Q: The target is a DUF503 domain-containing protein from a Clostridiales bacterium: MRHRSGGLPGREGGGRDRGLHRGGGPGLIVGTCLLRLHLSEARSLKDKRQVVTSLMTRLRTRFGVSVAELDEQETWQLATLGVACVSASETVCRRLLDNLVAWTERAGPFEVLEASIEIR

The starting minibinder is: DIIEELRKLIKNPDLSKQLRTILQYLLKFLEKPPKSEREFIRRAEKFLRVLEKELENAKKEGNDPMYRALEKFYKKLEKYVRRRERRSRRRRR

Computed backbone of the complex, before any changes:
């Protein structure tokens, strides 16, 4: 165990954890959220596009996040959205994405089947 | 075992692509449920509503094999959710 002294030679050569930083300085945190939606009122691909486009715009405007539709199948009633945010703070990213999910669950005539948050 | 029943259903070739995808999301939810029983019940009820819609879709399309397979599973899932709801209420009393 040779990590107490400054300048330990082995730290750069391998075994670095996380790969972001070590010295207690701020790091880059990327938060992501995968939203899988059931669009119970959609009756066509046109209806789906209108609902999804509106939701994506509202998410960008309200939360300042990056949003994209990720998995578009030939199904009118399913949509998958990807969301990303950046911050210096894991807590800030987590709270923003939690609020975004809660808001989305109330936002329209659709069900959120899955909301997967990852902090990177 | 509700999860094993679901795994068998997901492999059924008679399922529409939409229904199979919904069931895969449900499997993920059941394999990693929220810690809160209140939150589990709330989310499980969303899946029950969605599966009711899929039963109606199968009936309207005349897809009897899909309807029967899904109906059998739906009833088991409903019973499973109700049992957990009753247990949760007893613990709060």
């Amino acid at each position: 165990m040779r990590h107490r002294s400054g300048g330990l030679p082995g730290r750069e050569g391998g075994g670095r954890d996380r790969g972001l930083h070590r010295g207690g300085g701020p790091g880059l945190i990327v938060g992501t959220c995968l939203l899988r939606l059931h669009l119970s009122e959609a009756r066509s691909l046109k209806d789906k596009r209108q609902v999804v486009t509106s939701l994506m715009t509202r998410l960008r405007t309200r939360f300042g996040v990056s949003v994209a539709e990720l998995d578009e199948q030939e199904t009118w009633q399913l949509a998958t959205l990807g969301v990303a945010c950046v911050s210096a703070s894991e807590t800030v990213c987590r709270r923003l994405l939690d609020n975004l999910v809660a808001w989305t669950e109330r936002a329209g005539p659709f069900e959120v089947l899955e909301a997967s948050i990852e902090i990177r | 075992d509700i999860i094993e029943e679901l795994r068998k259903l997901i492999k059924n070739p008679d399922l529409s692509k939409q229904l199979r995808t919904i069931l895969q999301y449900l499997l993920k939810f059941l394999e990693k449920p929220p810690k809160s029983e209140r939150e589990f019940i709330r989310r499980a009820e969303k899946f029950l509503r969605v599966l009711e819609k899929e039963l109606e879709n199968a009936k309207k399309e005349g897809n009897d094999p899909m309807y029967r397979a899904l109906e059998k599973f739906y009833k088991k899932l409903e019973k499973y959710v109700r049992r957990r709801e009753r247990r949760s209420r007893r613990r709060r009393r």

A: All structures and outcomes here are computed predictions, untested by experiment.

Q: How would binding shift if the binder took on I22V?

A: It would probably strengthen, making this the running best. On binder helix 2, isoleucine rests against target L78, while valine only grazes L78 and H38. Binder Q18, V50 and K53 gain packing, so the smaller side chain may let its neighbours settle closer.

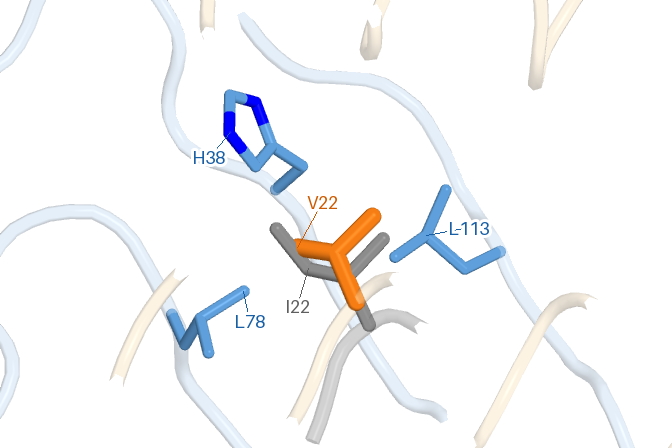
I22V beside target H38, L78 and L113, with the old side chain gray, the new one orange and target residues blue. The close-ups each come from a single predicted structure, whose polar contacts are dashed; the text counts only contacts that most of the models share.

Q: Is binding lower or higher after F47L?

A: Far lower, by prediction. The phenylalanine on helix 3 lies against target L113, and with leucine no reliable bound arrangement emerges. The broad ring seems to supply a fit that leucine cannot.

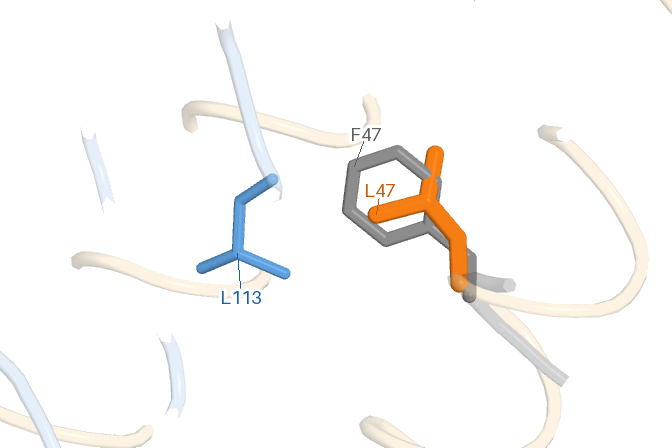
F47L beside target L113.

Q: Does Q18M+E54P make this a weaker binder?

A: Yes, it is predicted to be much weaker, with no convincing placement. Binder Q18 normally nestles against target T75, Q77 and L78 and hydrogen-bonds to Q77, while binder E54 bonds to target H38. Both mutations remove polar groups, and proline may disrupt helix 3, so either could be responsible.

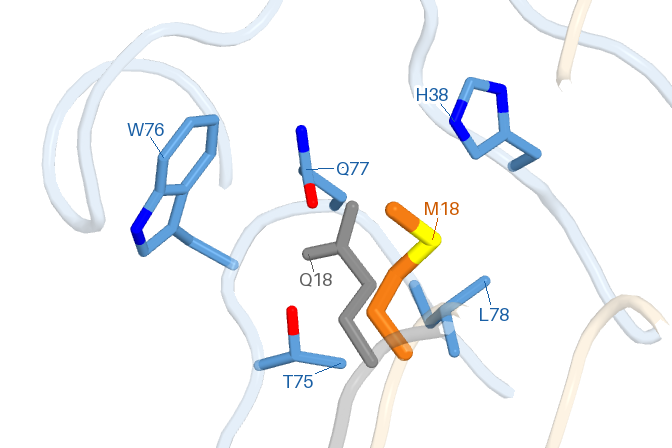
Q18M with target H38, T75, W76, Q77 and L78.

Q: Is R43Y+R49H bad news for binding?

A: Yes, modelled binding suffers. Tyrosine lies against target L113 and E114, where arginine only brushed L113. But histidine trades a salt bridge to target E111 for simple packing, and binder Y25 and K28 lose contact with target L113 and E114 respectively. These losses may outweigh the gain.

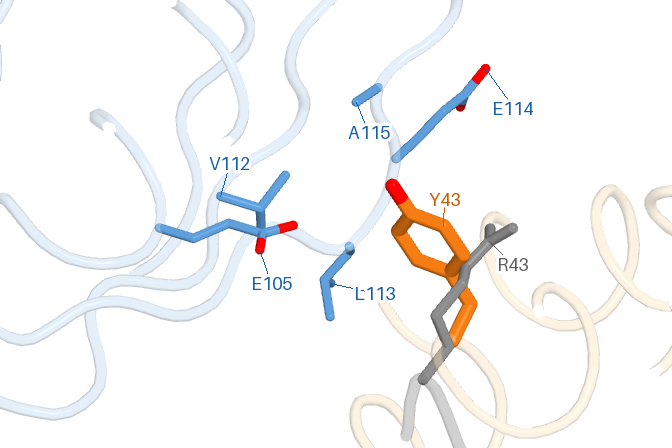
R43Y with target E105, V112, L113, E114 and A115.

Q: What would F47H+N57D do to binding?

A: It would likely weaken. Histidine keeps touching target L113 and adds a hydrogen bond to its backbone, but aspartate loses asparagine's bond to target Q77. That loss, the more polar ring, or both may be the cause.

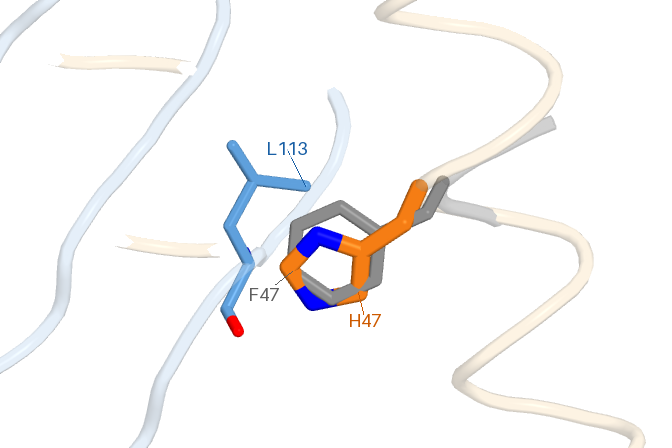
F47H beside target L113.

Q: Is affinity lower or higher with R43Q+K60A?

A: Predicted affinity is higher, and both mutations join the running best. Glutamine on helix 3 turns a glancing contact with target L113 into a hydrogen bond to its backbone. Alanine makes no lasting contact, but removes a positive charge near the target's own R43. Either change could help.

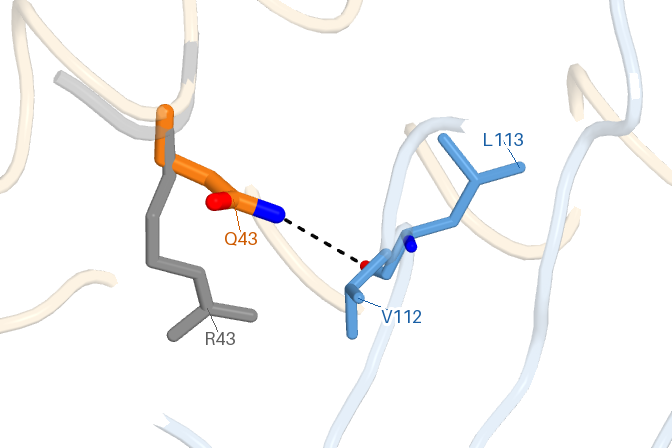
R43Q beside target V112 and L113.

Q: Does R49P weaken the binder's hold?

A: Yes, the computed hold is far weaker. The salt bridge to target E111 disappears, as does binder K46's hydrogen bond to the backbone of target V112. Besides removing the charge, proline probably distorts helix 3.

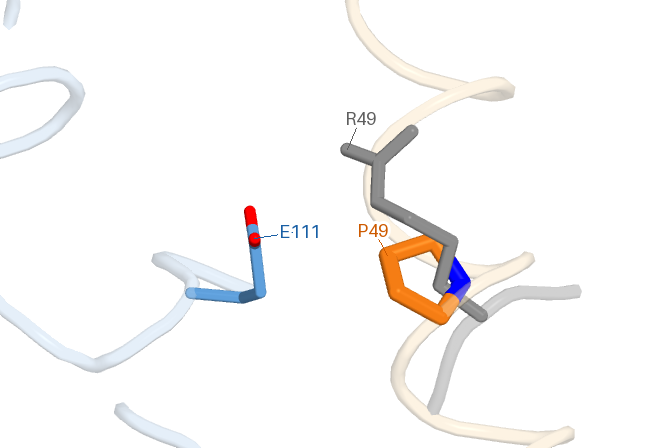
R49P beside target E111.

Q: How would binding respond to N57A?

A: It would probably weaken. Alanine cannot keep asparagine's hydrogen bond to target Q77, and binder Q18 and E54 lose bonds too. This suggests that the amide steadies a small polar network.

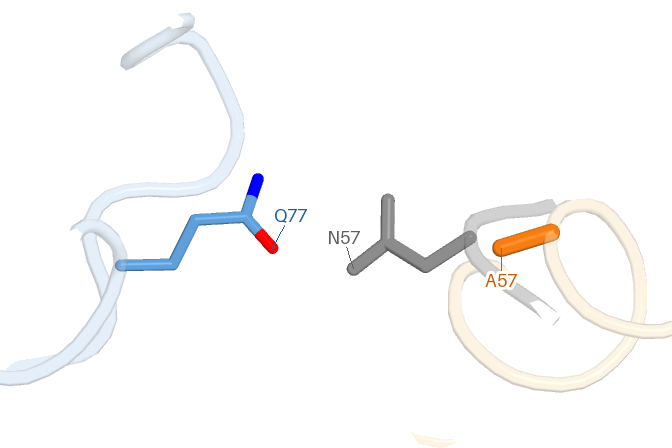
N57A beside target Q77.

Q: Does binding go down or up after Y25Q?

A: Far down, in the prediction. Tyrosine on helix 2 hydrogen-bonds to target R36 and E72 and leans on R36 and L113. Glutamine retains only the packing against R36, and may be too polar to cover this patch well.

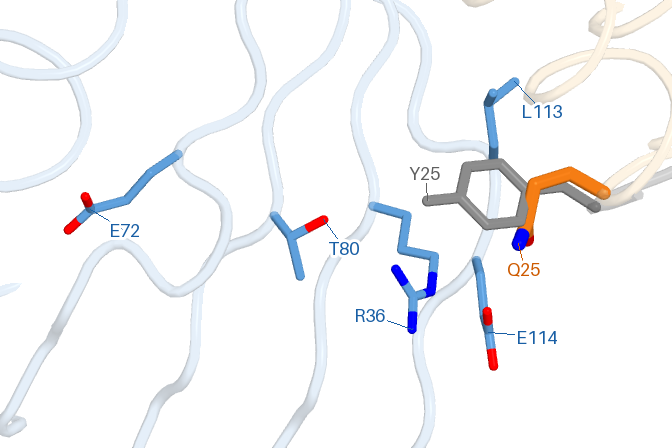
Y25Q with target R36, E72, T80, L113 and E114.

Q: Does K28L+R49W make a weaker binder?

A: Yes, a much weaker one is expected, and no dependable complex appears. The original lysine and arginine form salt bridges to target E114 and E111 respectively. Neutral replacements cannot pair with those acids, though the two effects cannot be separated.

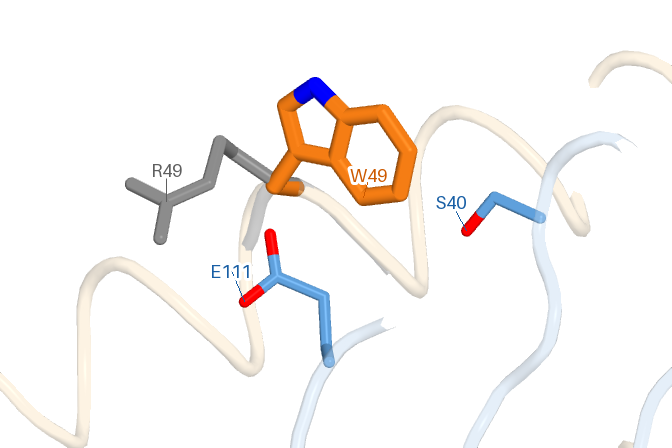
R49W, laid onto the earlier design's pose, with target S40 and E111.

Q: Is K53M bad news for binding?

A: Yes, predicted binding drops. Methionine keeps lysine's contact with target S40 and adds H38, but binder E54 loses its hydrogen bond to that histidine. The extra packing may be a poor trade for the polar bond.

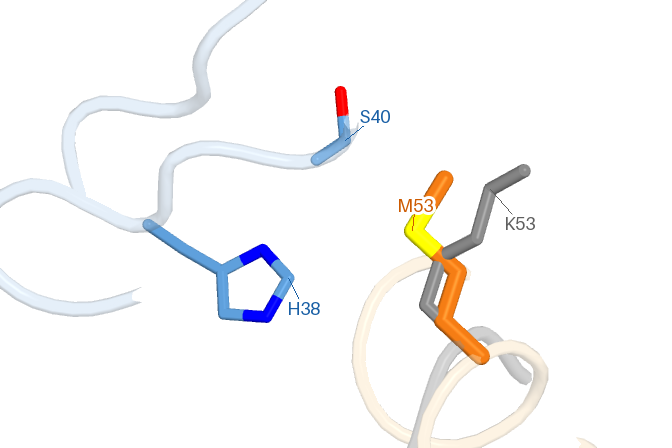
K53M beside target H38 and S40.

Q: How would binding shift with Y25I+I41L?

A: It would probably strengthen, and both mutations enter the running best. Isoleucine gives up tyrosine's hydrogen bonds but, unlike glutamine, still touches both target R36 and L113, suggesting that nonpolar coverage matters more here. Binder Q43 also gains a bond to the backbone of target V112. Position 41 has no lasting target contact either way, though it could contribute indirectly.

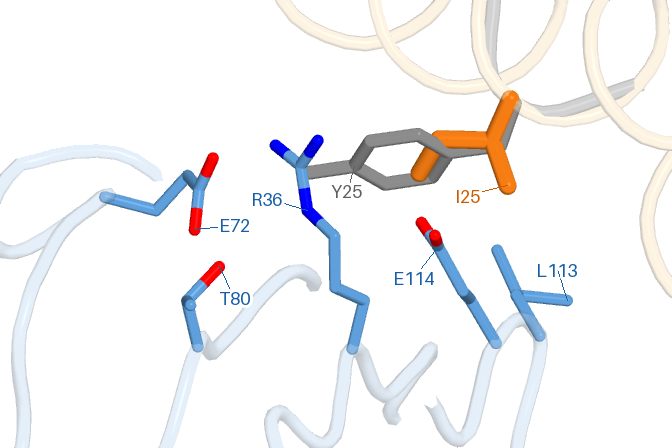
Y25I with target R36, E72, T80, L113 and E114.

Q: Is binding lower or higher after V50R?

A: Much lower, as modelled, with no trustworthy placement of the binder. Valine on helix 3 tucks against target H38 and E111. Arginine is probably too long for that space, despite the nearby acid.

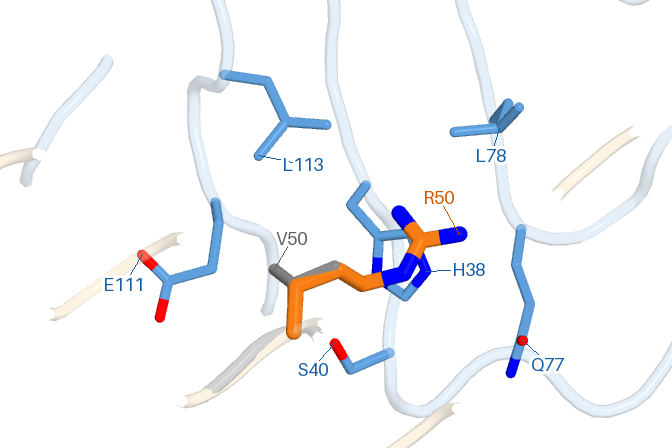
V50R, laid onto the earlier design's pose, with target H38, S40, Q77, L78, E111 and L113.

Q: Does N12S make this a weaker binder?

A: No, predicted binding is about unchanged, and the running best stays. Neither residue at this binder loop position keeps contact with the target. Elsewhere, one hydrogen bond to the target's backbone is exchanged for another.

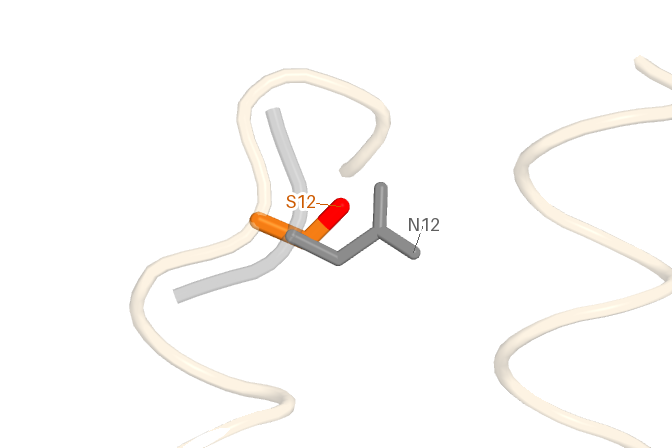
N12S, with no target residue close enough to draw.

Q: Is R92M bad news for binding?

A: No, it is predicted to be about neutral, and is not kept. On binder helix 4, neither arginine nor methionine engages the target steadily.

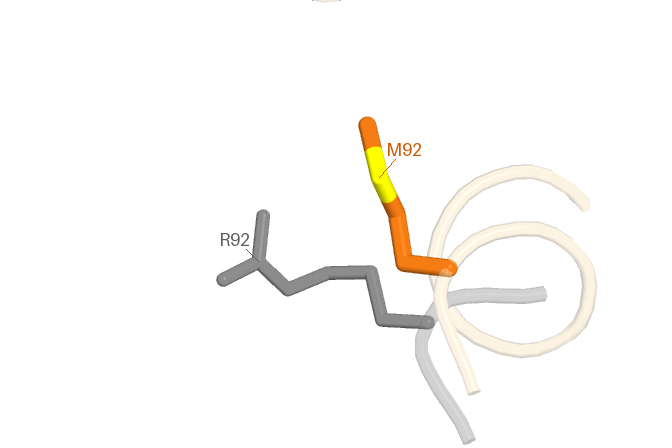
R92M, with no target residue close enough to draw.

Q: How would binding change with F47H+E54Y?

A: It would likely weaken sharply. Histidine still meets target L113, and tyrosine keeps the hydrogen bond to target H38 while adding packing. However, binder Q43 loses its bonds to the target's backbone, and binder K53 leaves target S40. Either mutation might be shifting helix 3.

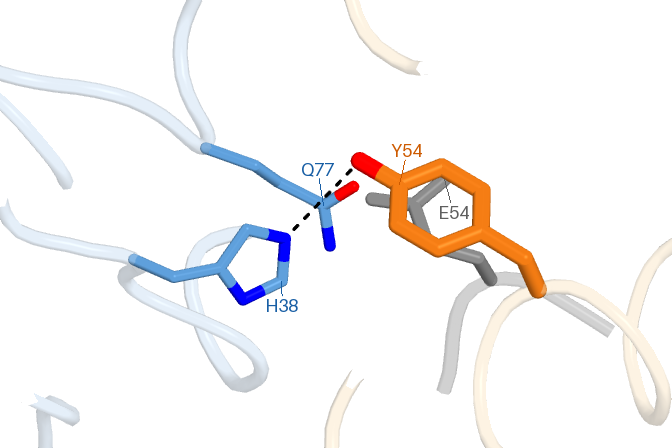
E54Y beside target H38 and Q77.

Q: Which design comes out best overall?

A: The one carrying I22V+Y25I+I41L+R43Q+K60A, predicted to bind far better than the start and with a confidently modelled interface: DIIEELRKLIKNPDLSKQLRTVLQILLKFLEKPPKSEREFLRQAEKFLRVLEKELENAKAEGNDPMYRALEKFYKKLEKYVRRRERRSRRRRR

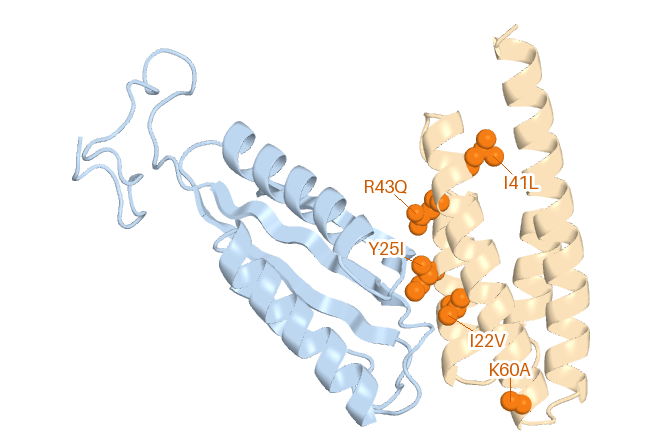
The final complex, with the target pale blue, the binder pale orange and side chains that differ from the start as orange spheres.

Q: What does this target want from a binder?

A: The predictions favor two helices laying nonpolar side chains across the target's strands. On the binder, that means a compact valine at 22 against target L78, a hydrophobic residue at 25 over target R36 and L113, phenylalanine at 47 on target L113, and a small valine at 50 by target H38 and E111.

Around these, they favor positive charges facing acids: binder K28 with target E114, binder R42 and K46 with target E105, and binder R49 with target E111. Hydrogen bonds complete the interface, from binder Q43 to the backbone of target V112 and L113, from binder Q18 and N57 to target Q77, and from binder E54 to target H38.

The predictions disfavor proline in helix 3, leucine at 47, glutamine at 25, a long charged side chain at 50, and extra packing that costs the surrounding salt bridges or hydrogen bonds.